# Fitting a minibinder to a Mucilaginibacter DUF2750 protein

The starting design is a 94-residue minibinder with three helices and a terminal loop. Its target is a DUF2750 domain-containing protein from Mucilaginibacter, possibly a single domain of it. All structures and binding effects here are computed, and none is measured.

Target sequence: MLQEIATIQLKYNLFIERAAASKSVWGLKSKTGWANANSNDDEEISVIPFWSDRALAKACARDDWNRYLPVEILLAEFLESWCVEMADENVLVGANWDARMLGKEIPALEVALDILNQLKANNTALVFKNYSGVDDFIANINELPDEL

Starting binder: MEEEYREYAERLYEEYQARKRRLLAEVAERAGPEGLSEEEKLAASRENRELAKAFFARLREEVEKVEDPALRKVLRKALREAIASQYPLSSLDQ

Computed backbone of the complex, before any changes:
Amino acid sequence: MLQEIATIQLKYNLFIERAAASKSVWGLKSKTGWANANSNDDEEISVIPFWSDRALAKACARDDWNRYLPVEILLAEFLESWCVEMADENVLVGANWDARMLGKEIPALEVALDILNQLKANNTALVFKNYSGVDDFIANINELPDEL
Amino acid sequence: MEEEYREYAERLYEEYQARKRRLLAEVAERAGPEGLSEEEKLAASRENRELAKAFFARLREEVEKVEDPALRKVLRKALREAIASQYPLSSLDQ
């Protein structure tokens, strides 16, 4: 129990750190769309998983997802397009799930803030279409009404 | 019966996407040659979130109307798959 919680948190920390370092995340995509699941906490809430590394994503391309392929998503696009849109639709981010679909489910803007804070800590800049930089993006997220 | 619920889920999400595209087109029409101001961007973001919130409330109501738990799961799965097939929406041009 405690060991499993610590392992899930370590995988989330690695997701944040590696995504910020590589400036990419990976999803699993098929002809019909992106890999997805129900939230463990609320079966009406959707989760879309992402991985920090291609190999981690590929390891999960099995069973129901055996026809899915790893697809790289640039970090700026993940933050501006994916996380913002998923938050608007109450779709959670799954982070570095293992092949048994075990891992953290996080609100998309919380994931975005964690990555943006990691980029800031690393003094790493990204070019955004809608924001002048990492600090501007963080400020815009913090201005949004909570909840939803 | 399952096929009917899948088709219904796709229609509901397509209706939402159509409304979202209309909103984005209206926002683009408001933009001058210099684009949107920061205030206009924030206002558009609020409008988009309210549209999504209203749609999700409607989805919840539609799922709750289905008495059979097995069919309710079919509808939820179909809605989830429809949502995941369309990302990223914000990169689409209208």

The binder's loop lies along an acidic target helix, with Tyr87 against the target's Ile48, Trp82, Glu85 and Met86. From helix 3, Arg80 hydrogen-bonds to target Asn36 and Asn38, and Arg76 forms salt bridges with Glu43 and Glu44. From helix 1, Tyr13 and Tyr16 hydrogen-bond to target Glu89.

Each variant carries substitutions in the binder and is compared with the reference, the best design so far.

## The helix flanks and the terminal loop

What happens with L42R in helix 2 and E81S in helix 3? Predicted affinity is lower. Both positions are peripheral: Leu42 grazes target Glu143, Arg42 grazes Lys129 and Asn130, and Ser81, like the glutamate before it, only brushes Asn36. The binder shifts, gaining salt bridges but losing the hydrogen bonds from Tyr13 and Tyr16 to target Glu89, perhaps a poor trade.

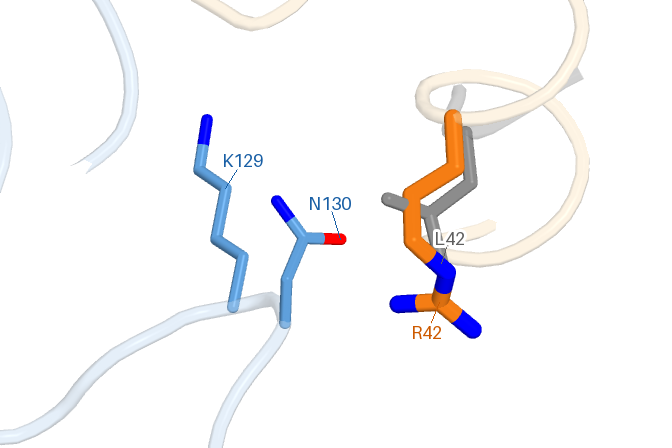
L42R near target Lys129 and Asn130, with the old binder laid onto the new pose (old side chain gray, new orange, target residues blue). Each close-up shows one of several predicted models, with close polar atoms joined by dashes; the discussion ignores those that don't recur across predictions.

How does R76M fare alongside Y87R? Predicted affinity is much lower, and no reliable pose emerges. Methionine cannot keep Arg76's salt bridges, while Arg87 brings a charge to the partly hydrophobic patch around target Trp82. Either could contribute.

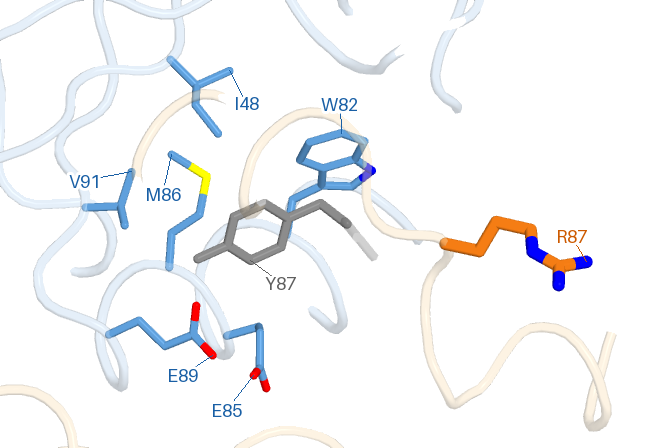
Y87R on the earlier pose, near target Trp82, Met86 and Glu89.

What about R49A, I83Y and L89K, spread over helices 2 and 3 and the loop? Predicted affinity falls sharply, leaving the binder's position uncertain. Arg49 and Ile83 had only marginal contacts, whereas Leu89 rested on target Glu85. Lysine might seem to suit that acid, so the contacts offer no clear explanation.

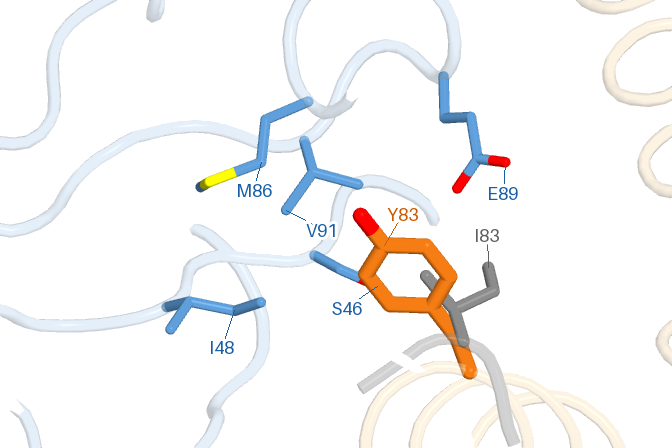
I83Y on the earlier pose, near target Glu89 and Val91.

And A52K, S85E and Y87F together? This variant has far lower predicted affinity and no dependable binding mode. The binder's Ala52 and Ser85 sat at the fringe, by target Asp88 and Thr32 respectively, and longer, charged replacements may not fit. Phe87 keeps the ring but lacks tyrosine's hydroxyl. Their effects cannot be separated.

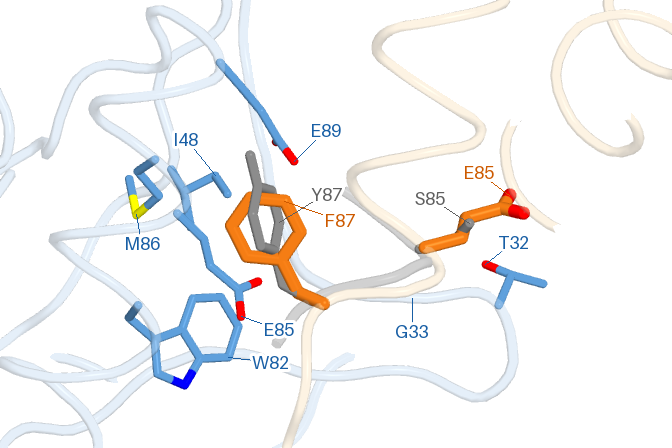
Y87F and S85E, with target Thr32, Gly33, Trp82 and Glu89.

Does pairing K53Y in helix 2 with Y87K change things? Predicted affinity is much lower, with the pose unresolved. Lys53 had no stable contact, which casts suspicion on replacing the well-packed Tyr87 with a charged side chain, though that remains an inference.

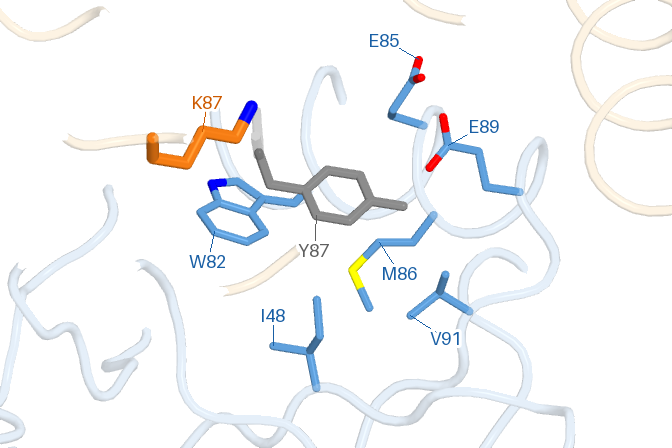
Y87K on the earlier pose, near target Ile48, Trp82 and Met86.

## The loop and the middle of helix 2

What do E81P and L89F do? They lower predicted affinity greatly, and the binder cannot be placed reliably. Its Glu81 hardly reached the target, but proline lacks a backbone hydrogen-bond donor and may disturb helix 3. Phenylalanine may also be awkward where Leu89 lay against target Glu85.

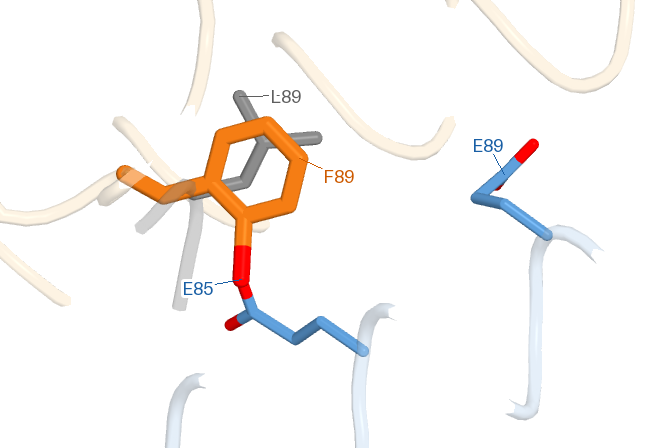
L89F beside target Glu85 and Glu89.

How about S45M and R49I, a turn apart on helix 2? Predicted affinity is higher. Ser45 only skimmed target Leu144, whereas Met45 packs against it. Ile49 trades arginine's faint contacts for packing on target Glu147 and Leu148. Nonpolar side chains plausibly suit this leucine-bearing end of the target, and both substitutions enter the reference.

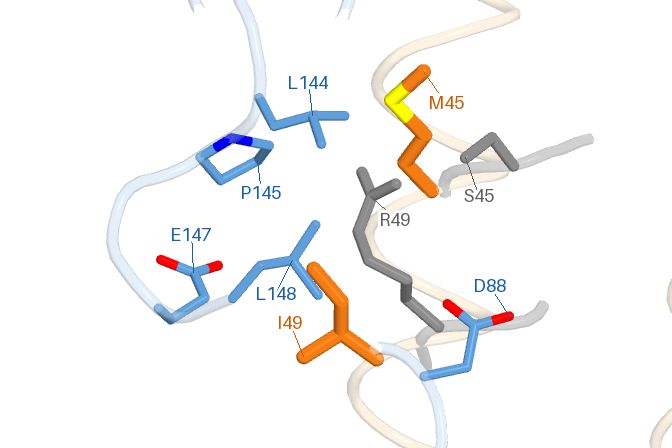
R49I and S45M, with target Leu144, Glu147 and Leu148.

What comes of R76F with Y87M? Predicted affinity is about the same. Phe76 gives up the salt bridges but still leans on target Glu44. Met87 loses tyrosine's hydrogen bonds and some packing, yet holds on to target Trp82, Glu85 and Met86. A flexible, nonpolar side chain seems adequate here, but the reference stays as it is.

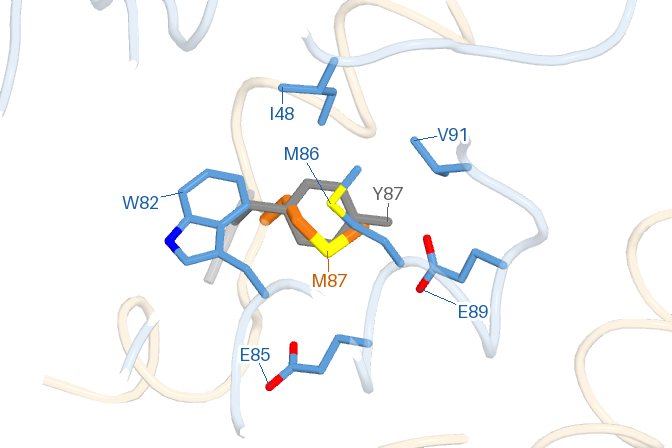
Y87M among target Trp82, Glu85 and Met86.

What if R46G in helix 2 accompanies L89A? Predicted affinity is far lower, with no trustworthy pose. Arg46 had packed on target Pro145 and formed a salt bridge with Glu147; glycine can do neither in the same way and may loosen the helix. Alanine removes most of the side chain that Leu89 laid on target Glu85.

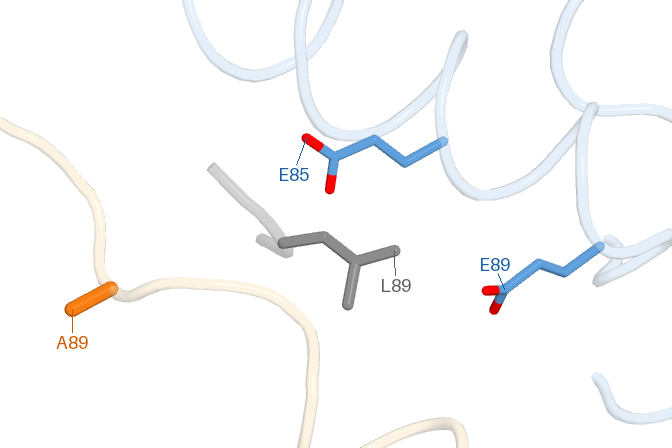
L89A on the earlier pose, beside target Glu85 and Glu89.

What does I49R do in combination with R76F and Y87M? This variant has higher predicted affinity. Arg49 leaves isoleucine's partners, packs on target Leu144 and hydrogen-bonds to the backbone of Pro145. Phe76 and Met87 make the same contacts as before.

Since that pair alone was neutral, restoring arginine appears to make the difference in this background, perhaps because it can both pack and donate hydrogen bonds. The new reference is the starting design plus S45M, R76F and Y87M.

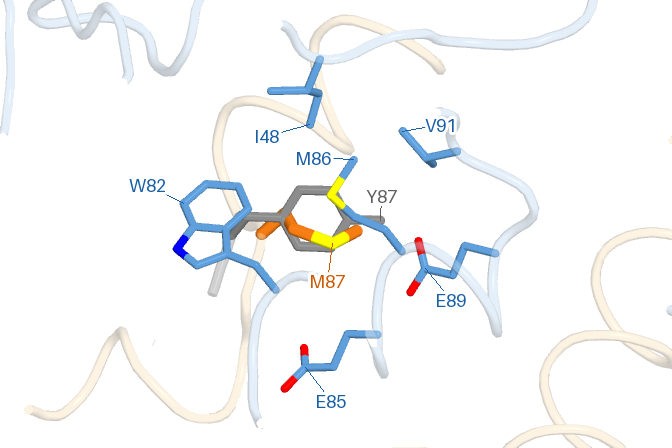
Y87M with target Ile48, Trp82, Glu85 and Met86.

## Around the target's central helix and Asn36

How do E81L and P88N fare? Predicted affinity drops steeply, and the pose becomes uncertain. The binder's Glu81 was marginal, but Pro88 sat against target Ser81 and Trp82. Proline stacks well on aromatic rings and stiffens loops, so asparagine may sacrifice both packing and shape.

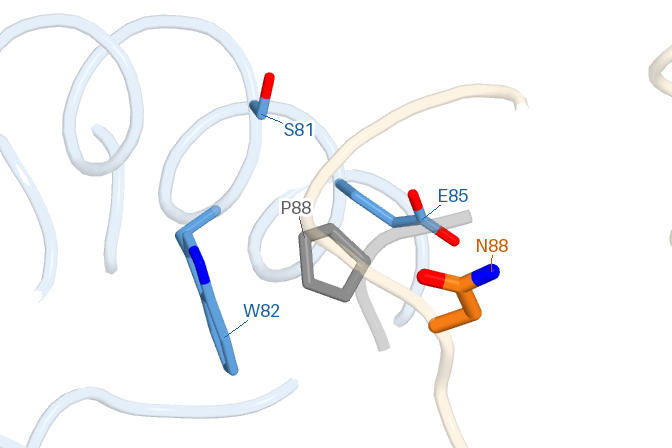
P88N near target Ser81, Trp82 and Glu85.

What about L42D, M87H and L89N? Predicted affinity is much lower, without a convincing pose. Leu42 had packed on target Asn140 and Glu143, where aspartate risks repulsion. The loop also turns more polar where Met87 covered target Trp82 and Met86, and where Leu89's backbone bonded to Glu85. Any of these could matter.

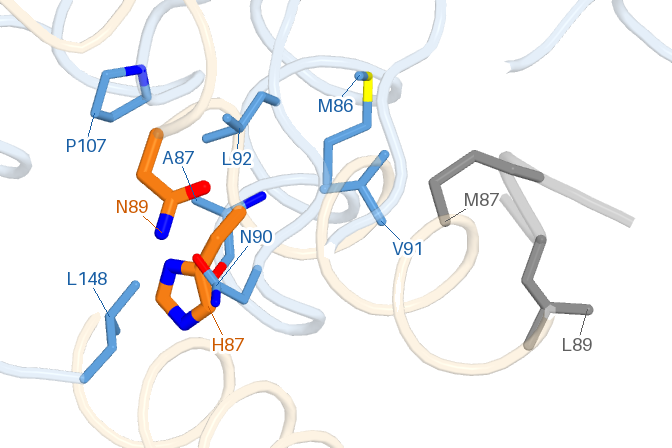
M87H and L89N on the earlier pose, with target Met86, Asn90 and Val91.

And A9M in helix 1 with F56L in helix 2? Predicted affinity is higher. Position 9 has no lasting target contact either way, and Leu56 packs on target Glu89 as phenylalanine did, so local contacts do not explain the gain.

The binder shifts, however. Its Arg49 now packs on target Glu85 and forms a salt bridge with Asp88, Leu42 meets target Lys129, and Tyr13 and Tyr16 lose their hydrogen bonds to Glu89. Altered packing within the binder may be responsible. Both substitutions join the reference.

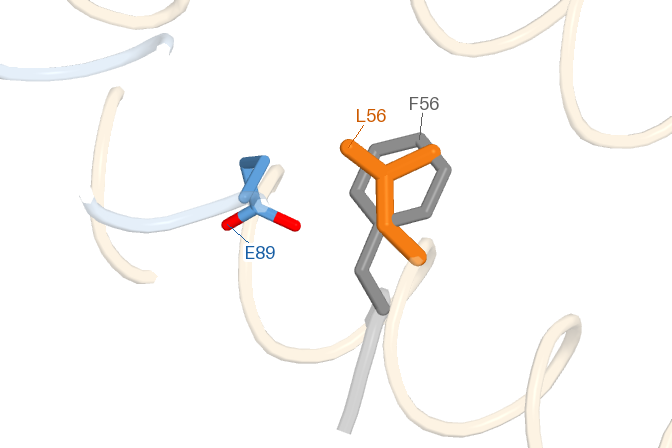
F56L beside target Glu89, with the old binder laid onto the new pose.

What follows from A84V in helix 3 and Q94L at the binder's tip? Predicted affinity is far lower. Ala84 nestled against target Trp34 and Asn36, with a backbone hydrogen bond to Trp34. Val84 touches Asn36 and Ile48 but loses that bond, and Arg72, Phe76 and Arg80 lose packing, suggesting that its bulk nudges the helix away. Leu94 forfeits only a faint contact with target Lys29.

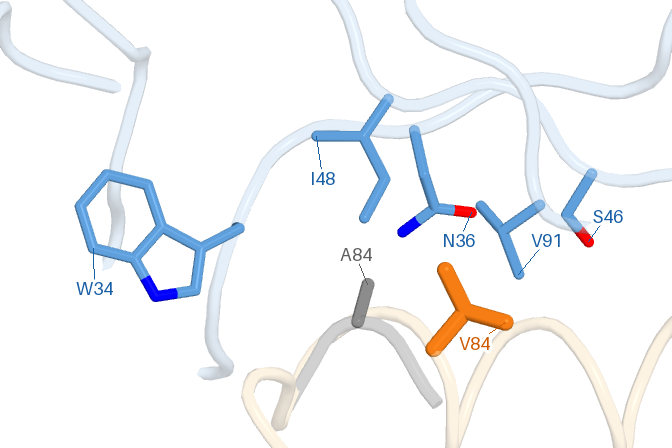
A84V among target Trp34, Asn36 and Ile48.

How does R80T combine with A84W? The pair lowers predicted affinity greatly. Arg80 reached across target Asn36, Ala37, Asn38 and Ser46, while the short threonine makes no stable contact. Trp84 hydrogen-bonds to target Ser46 and packs on Glu89 and Val91, but the backbone bond to Trp34 is gone. The new contacts apparently cannot compensate.

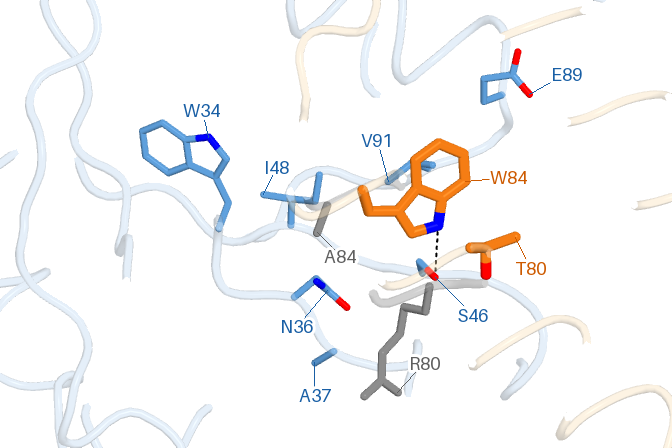
A84W and R80T, with target Trp34, Asn36, Ser46 and Val91.

## What this target wants

The best design overall carries A9M, S45M, F56L, R76F and Y87M. Its predicted affinity is much higher than the starting design's, and its interface is modelled with confidence.

Final binder: MEEEYREYMERLYEEYQARKRRLLAEVAERAGPEGLSEEEKLAAMRENRELAKAFLARLREEVEKVEDPALRKVLFKALREAIASQMPLSSLDQ

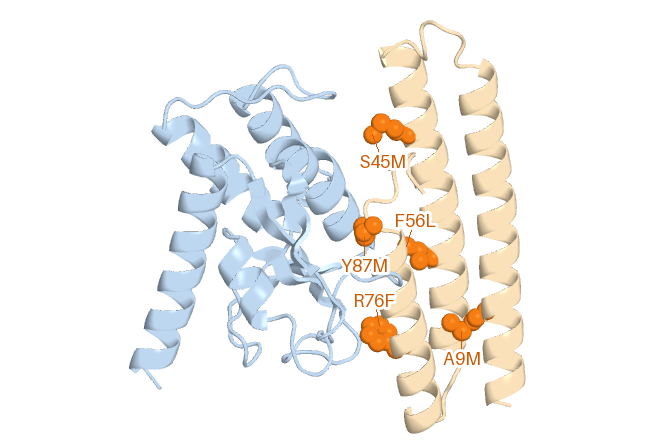
The final complex, with the target pale blue, the binder pale orange and side chains that differ from the start as orange spheres.

The predictions favor a loop that hugs the target's Trp82, Glu85 and Met86, with methionine or tyrosine at binder position 87, followed by Pro88 and Leu89. On helix 3, they favor a long, hydrogen-bonding Arg80 and a small Ala84 that lets the backbone approach target Trp34. Phe76 can pack on target Glu44 without a salt bridge.

Positive charges meet the target's acids: Arg49 and Lys53 pair with Asp88, Arg60 with Glu89, and Arg72 with Glu44. Leu42 and Leu56 add nonpolar packing.

The predictions disfavor charged or strongly polar replacements at binder positions 87 to 89, extra bulk at 84, a short side chain at 80, and proline or glycine within the contacting helices. Because these substitutions were all tested alongside others, each warning is an inference.